User: A valine sits near the start of a helix in my target, a PqqD family protein from Streptomyces, with acidic residues close by. A 93-residue minibinder is modelled against it.

The target sequence is MRVLPGRGVTATVLENGELLLSKAGGDTYKFAPHTAALWIALRQHDGDPAEAANALAELWNAECVLIRAELEMWVDELRAAELCRVEG

The starting design is NLESELQKFLKKNGITNDTIKDLKKKALDYFKEQGMTVEEVKAKRPDIIDAFAAVLEAMMGNLSPKERKKVERVAESLFDVLVEEYADELKKV

Structure prediction before any mutation:
């Protein structure tokens, strides 16, 4: 499973750590730095949610179960808003 | 604050990282004690997820349907991570 940016979606990480996801000709969505880290981890791991969650669990010394659940719930929200797409 | 909505929900309801670690350890110990293969564990996916969700819900009290979906997602994630860890442990000799 690969989580990719939605068609025509641009991503900007702001200096304060926040993430902006902008749809071509549409709305802009802003996410807190914790959520921005989820996006960055997905980009760093070819959109693989399991590998992204593993990496963040090690980085944050946190339970991978919770990060993985959080990441997958957020991906569901992004898919519903057409901010991402899933292959595989 | 970097804390997610899911983490806030679980914390409010008494579910900590230690809660998740304990559930995971107990399940791994059970699989080893029973001599289960990874394939046998995978075959019990719906039953094990239901058991995880039931334990978590018993700790949390009254949940809305939306909140139950969050618990189900955590139970699914717990199972998926657990299977990966069990498979890794069996490879270690």
């Amino acid at each position: 499973m690969r989580v990719l940016p939605g068609r025509g979606v641009t991503a900007t990480v702001l200096e304060n750590g926040e993430l902006l996801l902008s749809k071509a000709g549409g709305d802009t969505y802003k996410f807190a730095p914790h959520t921005a880290a989820l996006w960055i981890a997905l980009r760093q791991h070819d959109g693989d949610p399991a590998e992204a969650a593993n990496a963040l669990a090690e980085l944050w010394n946190a339970e991978c179960v919770l990060i993985r659940a959080e990441l997958e719930m957020w991906v569901d929200e992004l898919r519903a808003a057409e901010l991402c797409r899933v292959e595989g | 604050n970097l804390e997610s909505e899911l983490q806030k929900f679980l914390k409010k309801n008494g579910i900590t990282n230690d809660t998740i670690k304990d559930l995971k350890k107990k399940a791994l110990d059970y699989f080893k004690e029973q001599g289960m293969t990874v394939e046998e564990v995978k075959a019990k996916r719906p039953d094990i997820i239901d058991a995880f969700a039931a334990v978590l819900e018993a700790m949390m009290g009254n949940l809305s349907p939306k909140e139950r979906k969050k618990v189900e997602r955590v139970a699914e994630s717990l199972f998926d991570v657990l299977v990966e860890e069990y498979a890794d442990e069996l490879k270690k000799v």

How do they fit together?

Reply: Every structure here is computed, and every verdict on binding is a prediction from the modelled interface rather than a measurement. That valine is the target's Val65, which meets the binder's Ile20, Ser77, Leu78 and Val81. Around it, the target's Glu63, Arg68, Glu72 and Asp76 form salt bridges with the binder. Each step changes the binder and is compared with the best design so far.

User: What does changing glutamate 84 to glutamine do?

Reply: Predicted binding stays about the same, so the starting design stands. Glu84, in the binder's fourth helix, forms a salt bridge with the target's Arg68, whereas neutral glutamine makes no lasting contact. The binder's Asp80 pairs with Arg68 instead, which may compensate.

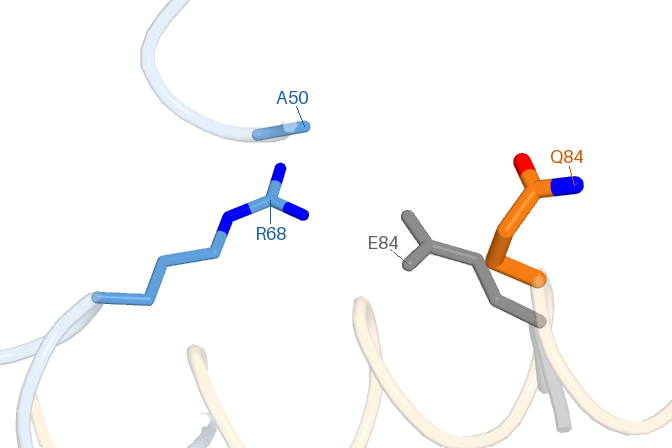
Glutamate 84 to glutamine near the target's Arg68, with the old side chain gray, the new one orange and target residues blue. Only one of the repeated predictions is pictured each time, with dashes for its possible hydrogen bonds; some don't hold up in repeat predictions, and the text doesn't count them.

User: And valine 74 to proline, aspartate 80 to asparagine and glutamate 84 to aspartate?

Reply: That variant is predicted to bind more weakly, and it cannot be placed reliably on the target. Val74 originally rests against the target's Leu66, while Asp80 grazes Arg68 and Glu84 pairs with it. Proline may distort the fourth helix, and the other changes remove or shorten acidic side chains, but their effects cannot be separated.

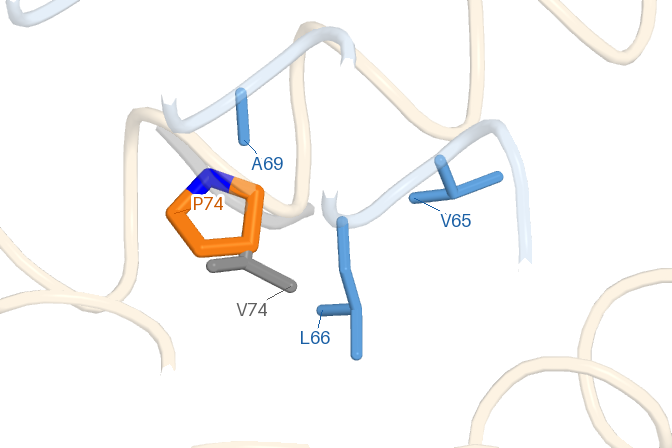
Valine 74 to proline beside the target's Val65, Leu66 and Ala69.

User: What about leucine 6 to isoleucine, asparagine 17 to valine and serine 77 to glutamine?

Reply: The result is a poorer predicted binder with an uncertain position. In the starting design, Leu6 of the first helix touches the target's Ala69 and Glu70, Asn17 of the second touches Glu63, and Ser77 hydrogen-bonds to the Val65 backbone. Glutamine might be too long for that space, though any of the changes could contribute.

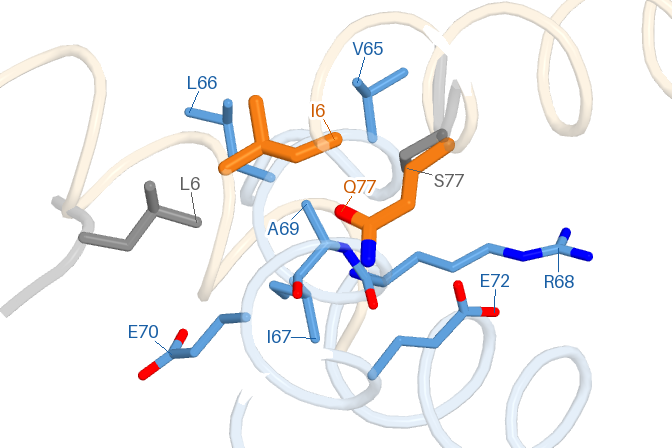
Serine 77 to glutamine and leucine 6 to isoleucine, overlaid on the earlier pose near the target's Val65, Ala69 and Glu70.

User: Next come valine 74 to serine, leucine 78 to isoleucine and glutamate 84 to histidine.

Reply: Together they are predicted to weaken binding, and no dependable arrangement emerges. The original side chains contact the target's Leu66, Val65 and Arg68, respectively. Making one polar, reshaping another and removing the last one's negative charge may disturb too much of the fourth helix's binding face.

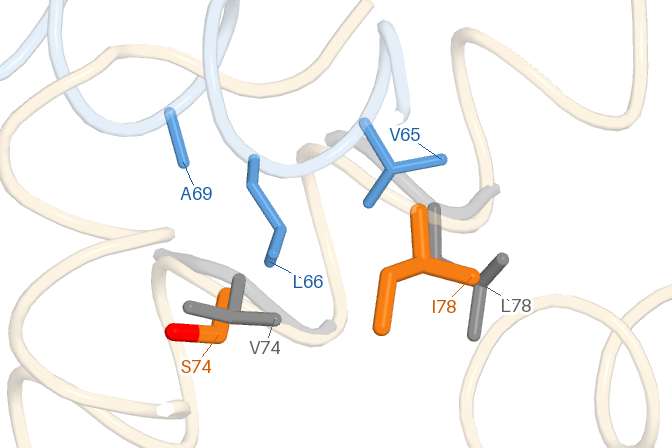
Valine 74 to serine and leucine 78 to isoleucine, overlaid on the earlier pose by the target's Val65 and Leu66.

User: How does arginine 73 to lysine fare?

Reply: It is neither a better nor a poorer predicted binder, and is not kept. From the fourth helix, Arg73 forms salt bridges with the target's Glu72 and Asp76. Lysine loses Glu72 but keeps Asp76 and still lies against Ala69 and Met73, which seems sufficient here.

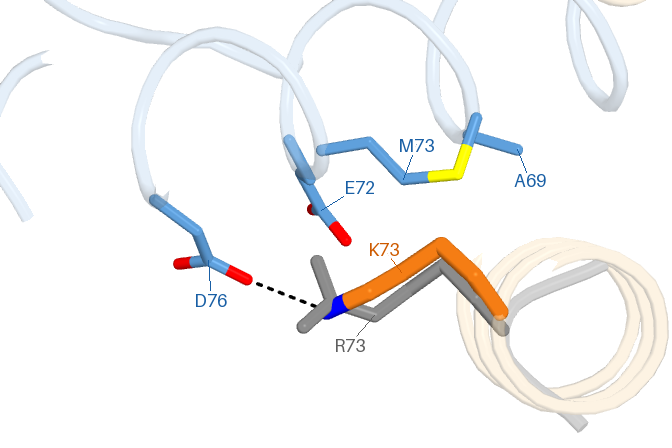
Arginine 73 to lysine among the target's Ala69, Glu72, Met73 and Asp76.

User: Suppose we change leucine 2 to threonine, serine 4 to histidine and serine 77 to tryptophan.

Reply: Weaker binding is predicted, with no trustworthy placement. In the binder's opening loop, Leu2 lies against the target's Pro33 and His34, and Ser4 hydrogen-bonds to Glu70. Those contacts may suffer, and tryptophan could crowd the target's Val65 and Ala69, where Ser77 sits.

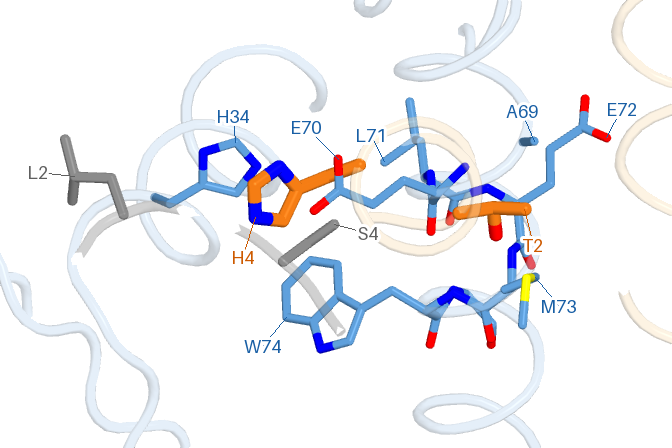
Serine 4 to histidine and leucine 2 to threonine, overlaid on the earlier pose near the target's His34 and Glu70.

User: What happens with serine 77 to valine?

Reply: This design is predicted to bind much more tightly and becomes the best design so far. Valine gives up serine's hydrogen bond to the target's Val65 backbone, but nestles against Val65, Ala69 and now Arg68. A compact hydrophobic side chain probably fills this largely nonpolar spot better than a hydroxyl does. The binder's Asn17 also gains a hydrogen bond to the target's Glu63 backbone.

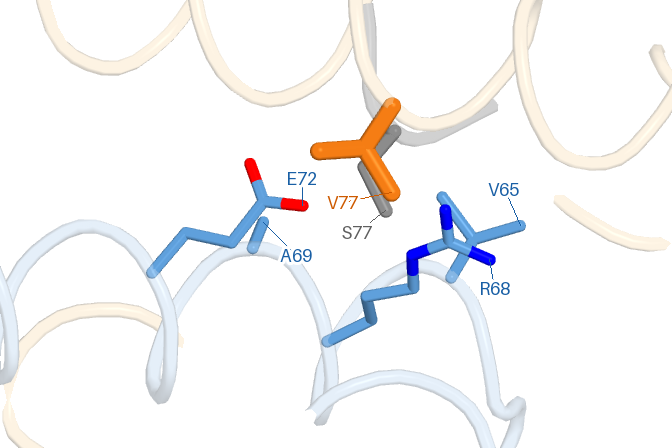
Serine 77 to valine beside the target's Val65, Arg68 and Ala69.

User: With Val77 in place, what of serine 4 to alanine, isoleucine 20 to phenylalanine and glutamate 84 to glutamine?

Reply: That makes a far poorer predicted binder, whose pose is unresolved. Alanine cannot form Ser4's hydrogen bond to the target's Glu70, and phenylalanine may overfill the space where Ile20, in the second helix, meets Glu63, Val65 and Leu66. Losing the Glu84 salt bridge was tolerated earlier, so suspicion falls on the other two.

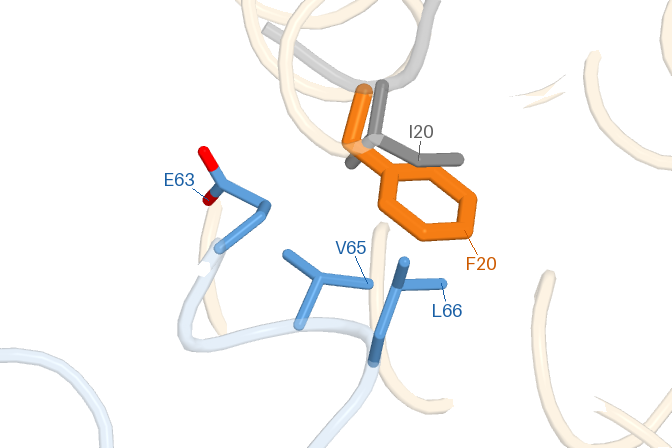
Isoleucine 20 to phenylalanine, overlaid on the earlier pose against the target's Glu63, Val65 and Leu66.

User: And leucine 2 to aspartate, arginine 73 to alanine and glutamate 84 to leucine?

Reply: The variant is predicted to bind far more weakly, and where it sits is unclear. Aspartate puts a charge where Leu2 touches the target's His34 and Trp60. The other changes rule out salt bridges to the target's Glu72, Asp76 and Arg68, so several losses may add up.

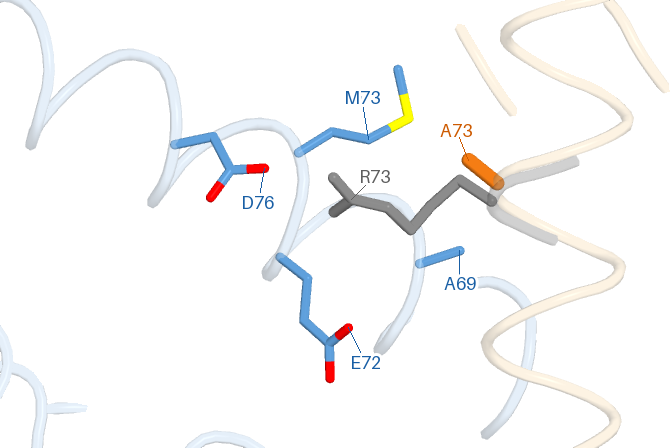
Arginine 73 to alanine near the target's Glu72, Met73 and Asp76.

User: Now consider glutamate 3 to glutamine, leucine 6 to arginine and lysine 70 to glutamate.

Reply: This is a poorer predicted binder. Arg6 gains a salt bridge with the target's Glu77 and touches Met73, but loses leucine's contact with Ala69. Binder position 3 still just brushes His34, and position 70 still meets Met73. Lost hydrophobic packing, or a new negative charge near an acidic target helix, could outweigh the added bridge.

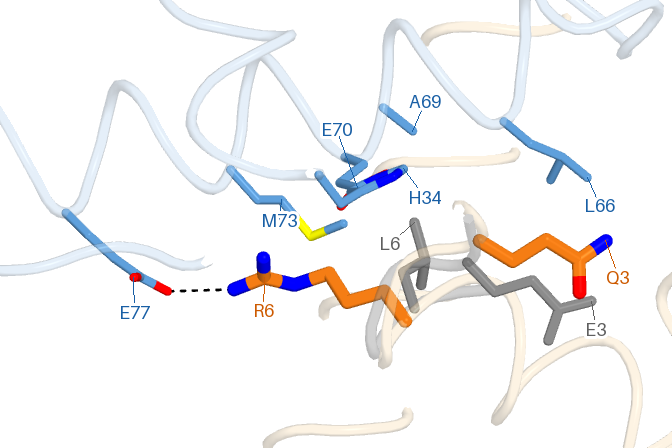
Leucine 6 to arginine and glutamate 3 to glutamine, with the target's His34, Ala69, Met73 and Glu77.

User: What does leucine 6 to isoleucine do alone?

Reply: It is predicted to bind more weakly. Isoleucine keeps the target's Ala69 and Glu70 and adds Leu66, while the binder's Ser4 loses packing against His34 and Glu70 and its neighbours gain backbone hydrogen bonds. These mixed shifts do not clearly explain the decline; branching close to the backbone may suit the first helix less well.

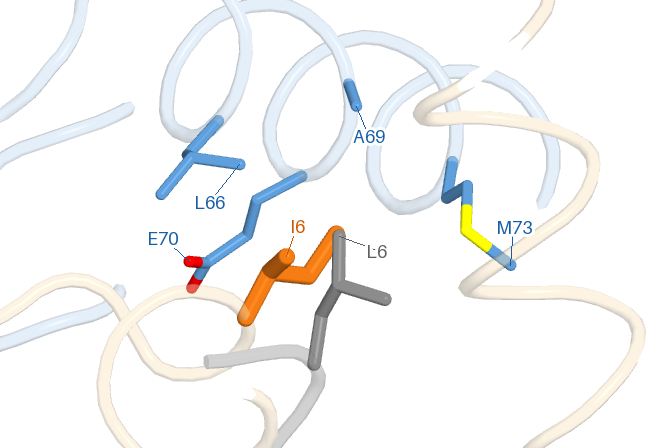
Leucine 6 to isoleucine by the target's Leu66, Ala69 and Glu70.

User: How about serine 4 to arginine, glutamine 7 to tryptophan and leucine 78 to tryptophan?

Reply: Much weaker binding is predicted, without a credible pose. Ser4 normally meets the target's His34 and Glu70, Gln7 of the first helix meets Leu66, and Leu78 meets Val65. Every replacement is larger, so crowding is a plausible cause.

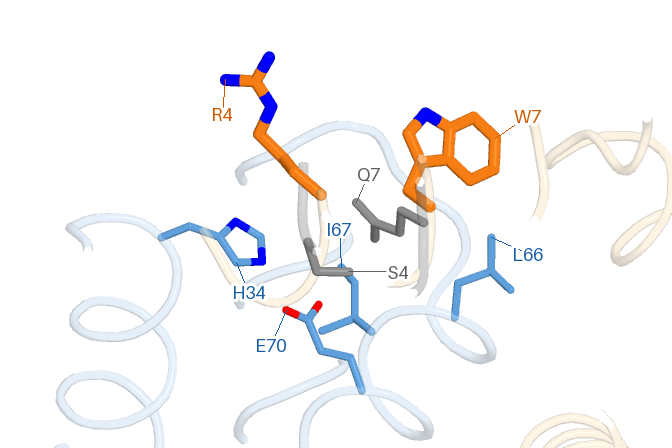
Serine 4 to arginine and glutamine 7 to tryptophan, overlaid on the earlier pose near the target's His34, Leu66 and Glu70.

User: What does arginine 73 to lysine do alongside Val77?

Reply: Here it gives a poorer predicted binder. Lysine keeps the salt bridge with the target's Glu72 and loses Asp76, the reverse of its earlier behaviour. Asp76 may be the more useful partner, though the backgrounds differ. Arginine's broad charged tip reaches both acids in either design.

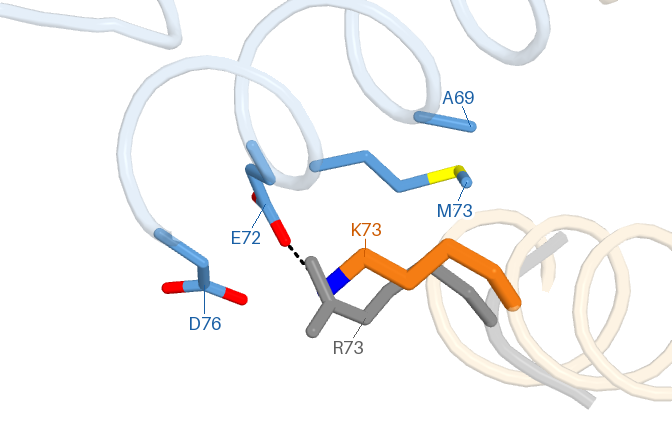
Arginine 73 to lysine facing the target's Glu72 and Asp76.

User: Then take glutamine 7 to arginine, lysine 12 to asparagine and valine 83 to leucine.

Reply: The combination is a far better predicted binder and is carried forward as the best design so far. Where Gln7 touched the target's Leu66, Arg7 lies against His34 and hydrogen-bonds to it. The binder's Leu2 now reaches the target's Tyr29 and Phe31 and forms a backbone hydrogen bond to Trp74, suggesting a better-seated opening loop. Positions 12 and 83 make no persistent target contact before or after, but could act through the fold, so no single change earns the credit.

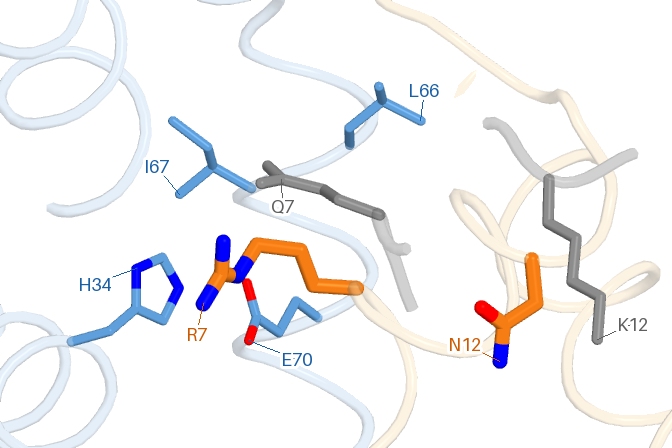
Glutamine 7 to arginine and lysine 12 to asparagine, with the target's His34 and Leu66.

User: From there, what about leucine 2 to glutamate, leucine 10 to methionine and valine 77 to alanine?

Reply: This variant is predicted to bind much more weakly. Glu2 leaves the target's Tyr29, Phe31 and Trp74 and only skims His34, while the binder's Glu3 loses its hydrogen bonds to Ala32 and Thr35. Ala77 no longer reaches the target's Val65, and position 10 grazes Leu66 either way. Reduced hydrophobic packing at both sites is the likely explanation.

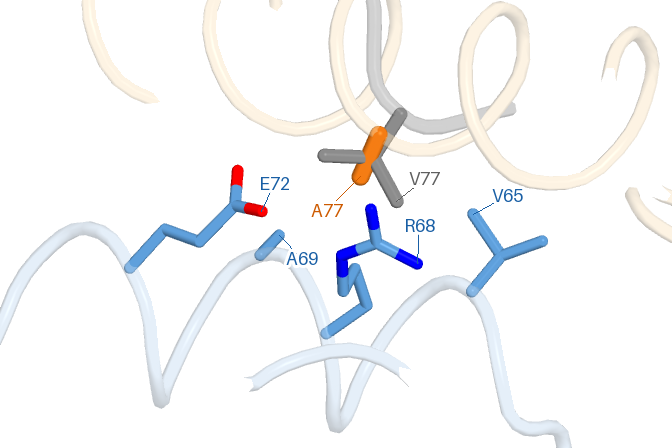
Valine 77 to alanine beside the target's Val65, Arg68 and Ala69.

User: And glutamate 84 to glutamine in the current design?

Reply: Predicted binding is essentially unchanged, so Glu84 stays. The salt bridge to the target's Arg68 disappears again, this time with no replacement evident, which suggests it contributes little.

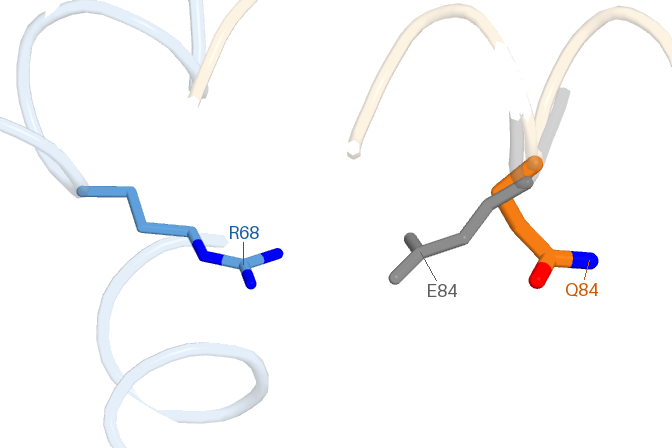
Glutamate 84 to glutamine near the target's Arg68.

User: Which design comes out best overall?

Reply: The one combining serine 77 to valine, glutamine 7 to arginine, lysine 12 to asparagine and valine 83 to leucine. It is predicted to bind far more tightly than the start, with a confidently modelled interface.

Its sequence is NLESELRKFLKNNGITNDTIKDLKKKALDYFKEQGMTVEEVKAKRPDIIDAFAAVLEAMMGNLSPKERKKVERVAEVLFDVLLEEYADELKKV

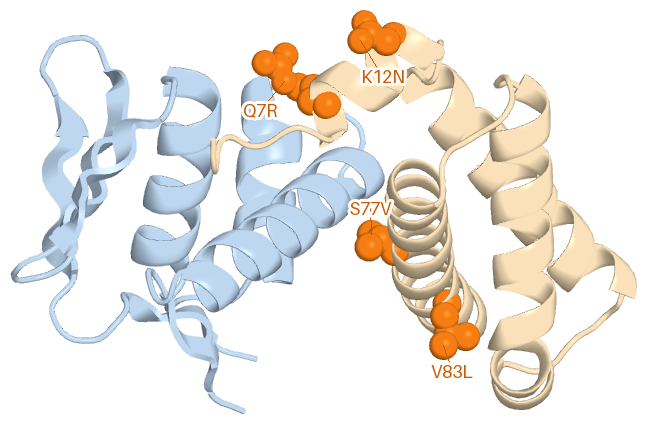
The final complex, with the target pale blue, the binder pale orange and side chains that differ from the start as orange spheres.

User: So what does this target want from a binder?

Reply: The predictions favor compact hydrophobic side chains around the target's Val65 and Ala69. Valine at binder position 77 has the clearest support, flanked by Ile20, Leu78 and Val81, and leucine is preferred to isoleucine at position 6. Arginine at 73 suits the target's Glu72 and Asp76, while the charge at 84 appears dispensable.

On weaker evidence, they favor Leu2 against the target's Tyr29 and Phe31, Ser4 bonding to Glu70, and Arg7 at His34. Judging from combined changes, avoid bulky aromatics around the target's Val65 and Leu66, acidic residues at binder position 2, proline within the fourth helix, and shrinking Val77 or Arg73 to alanine.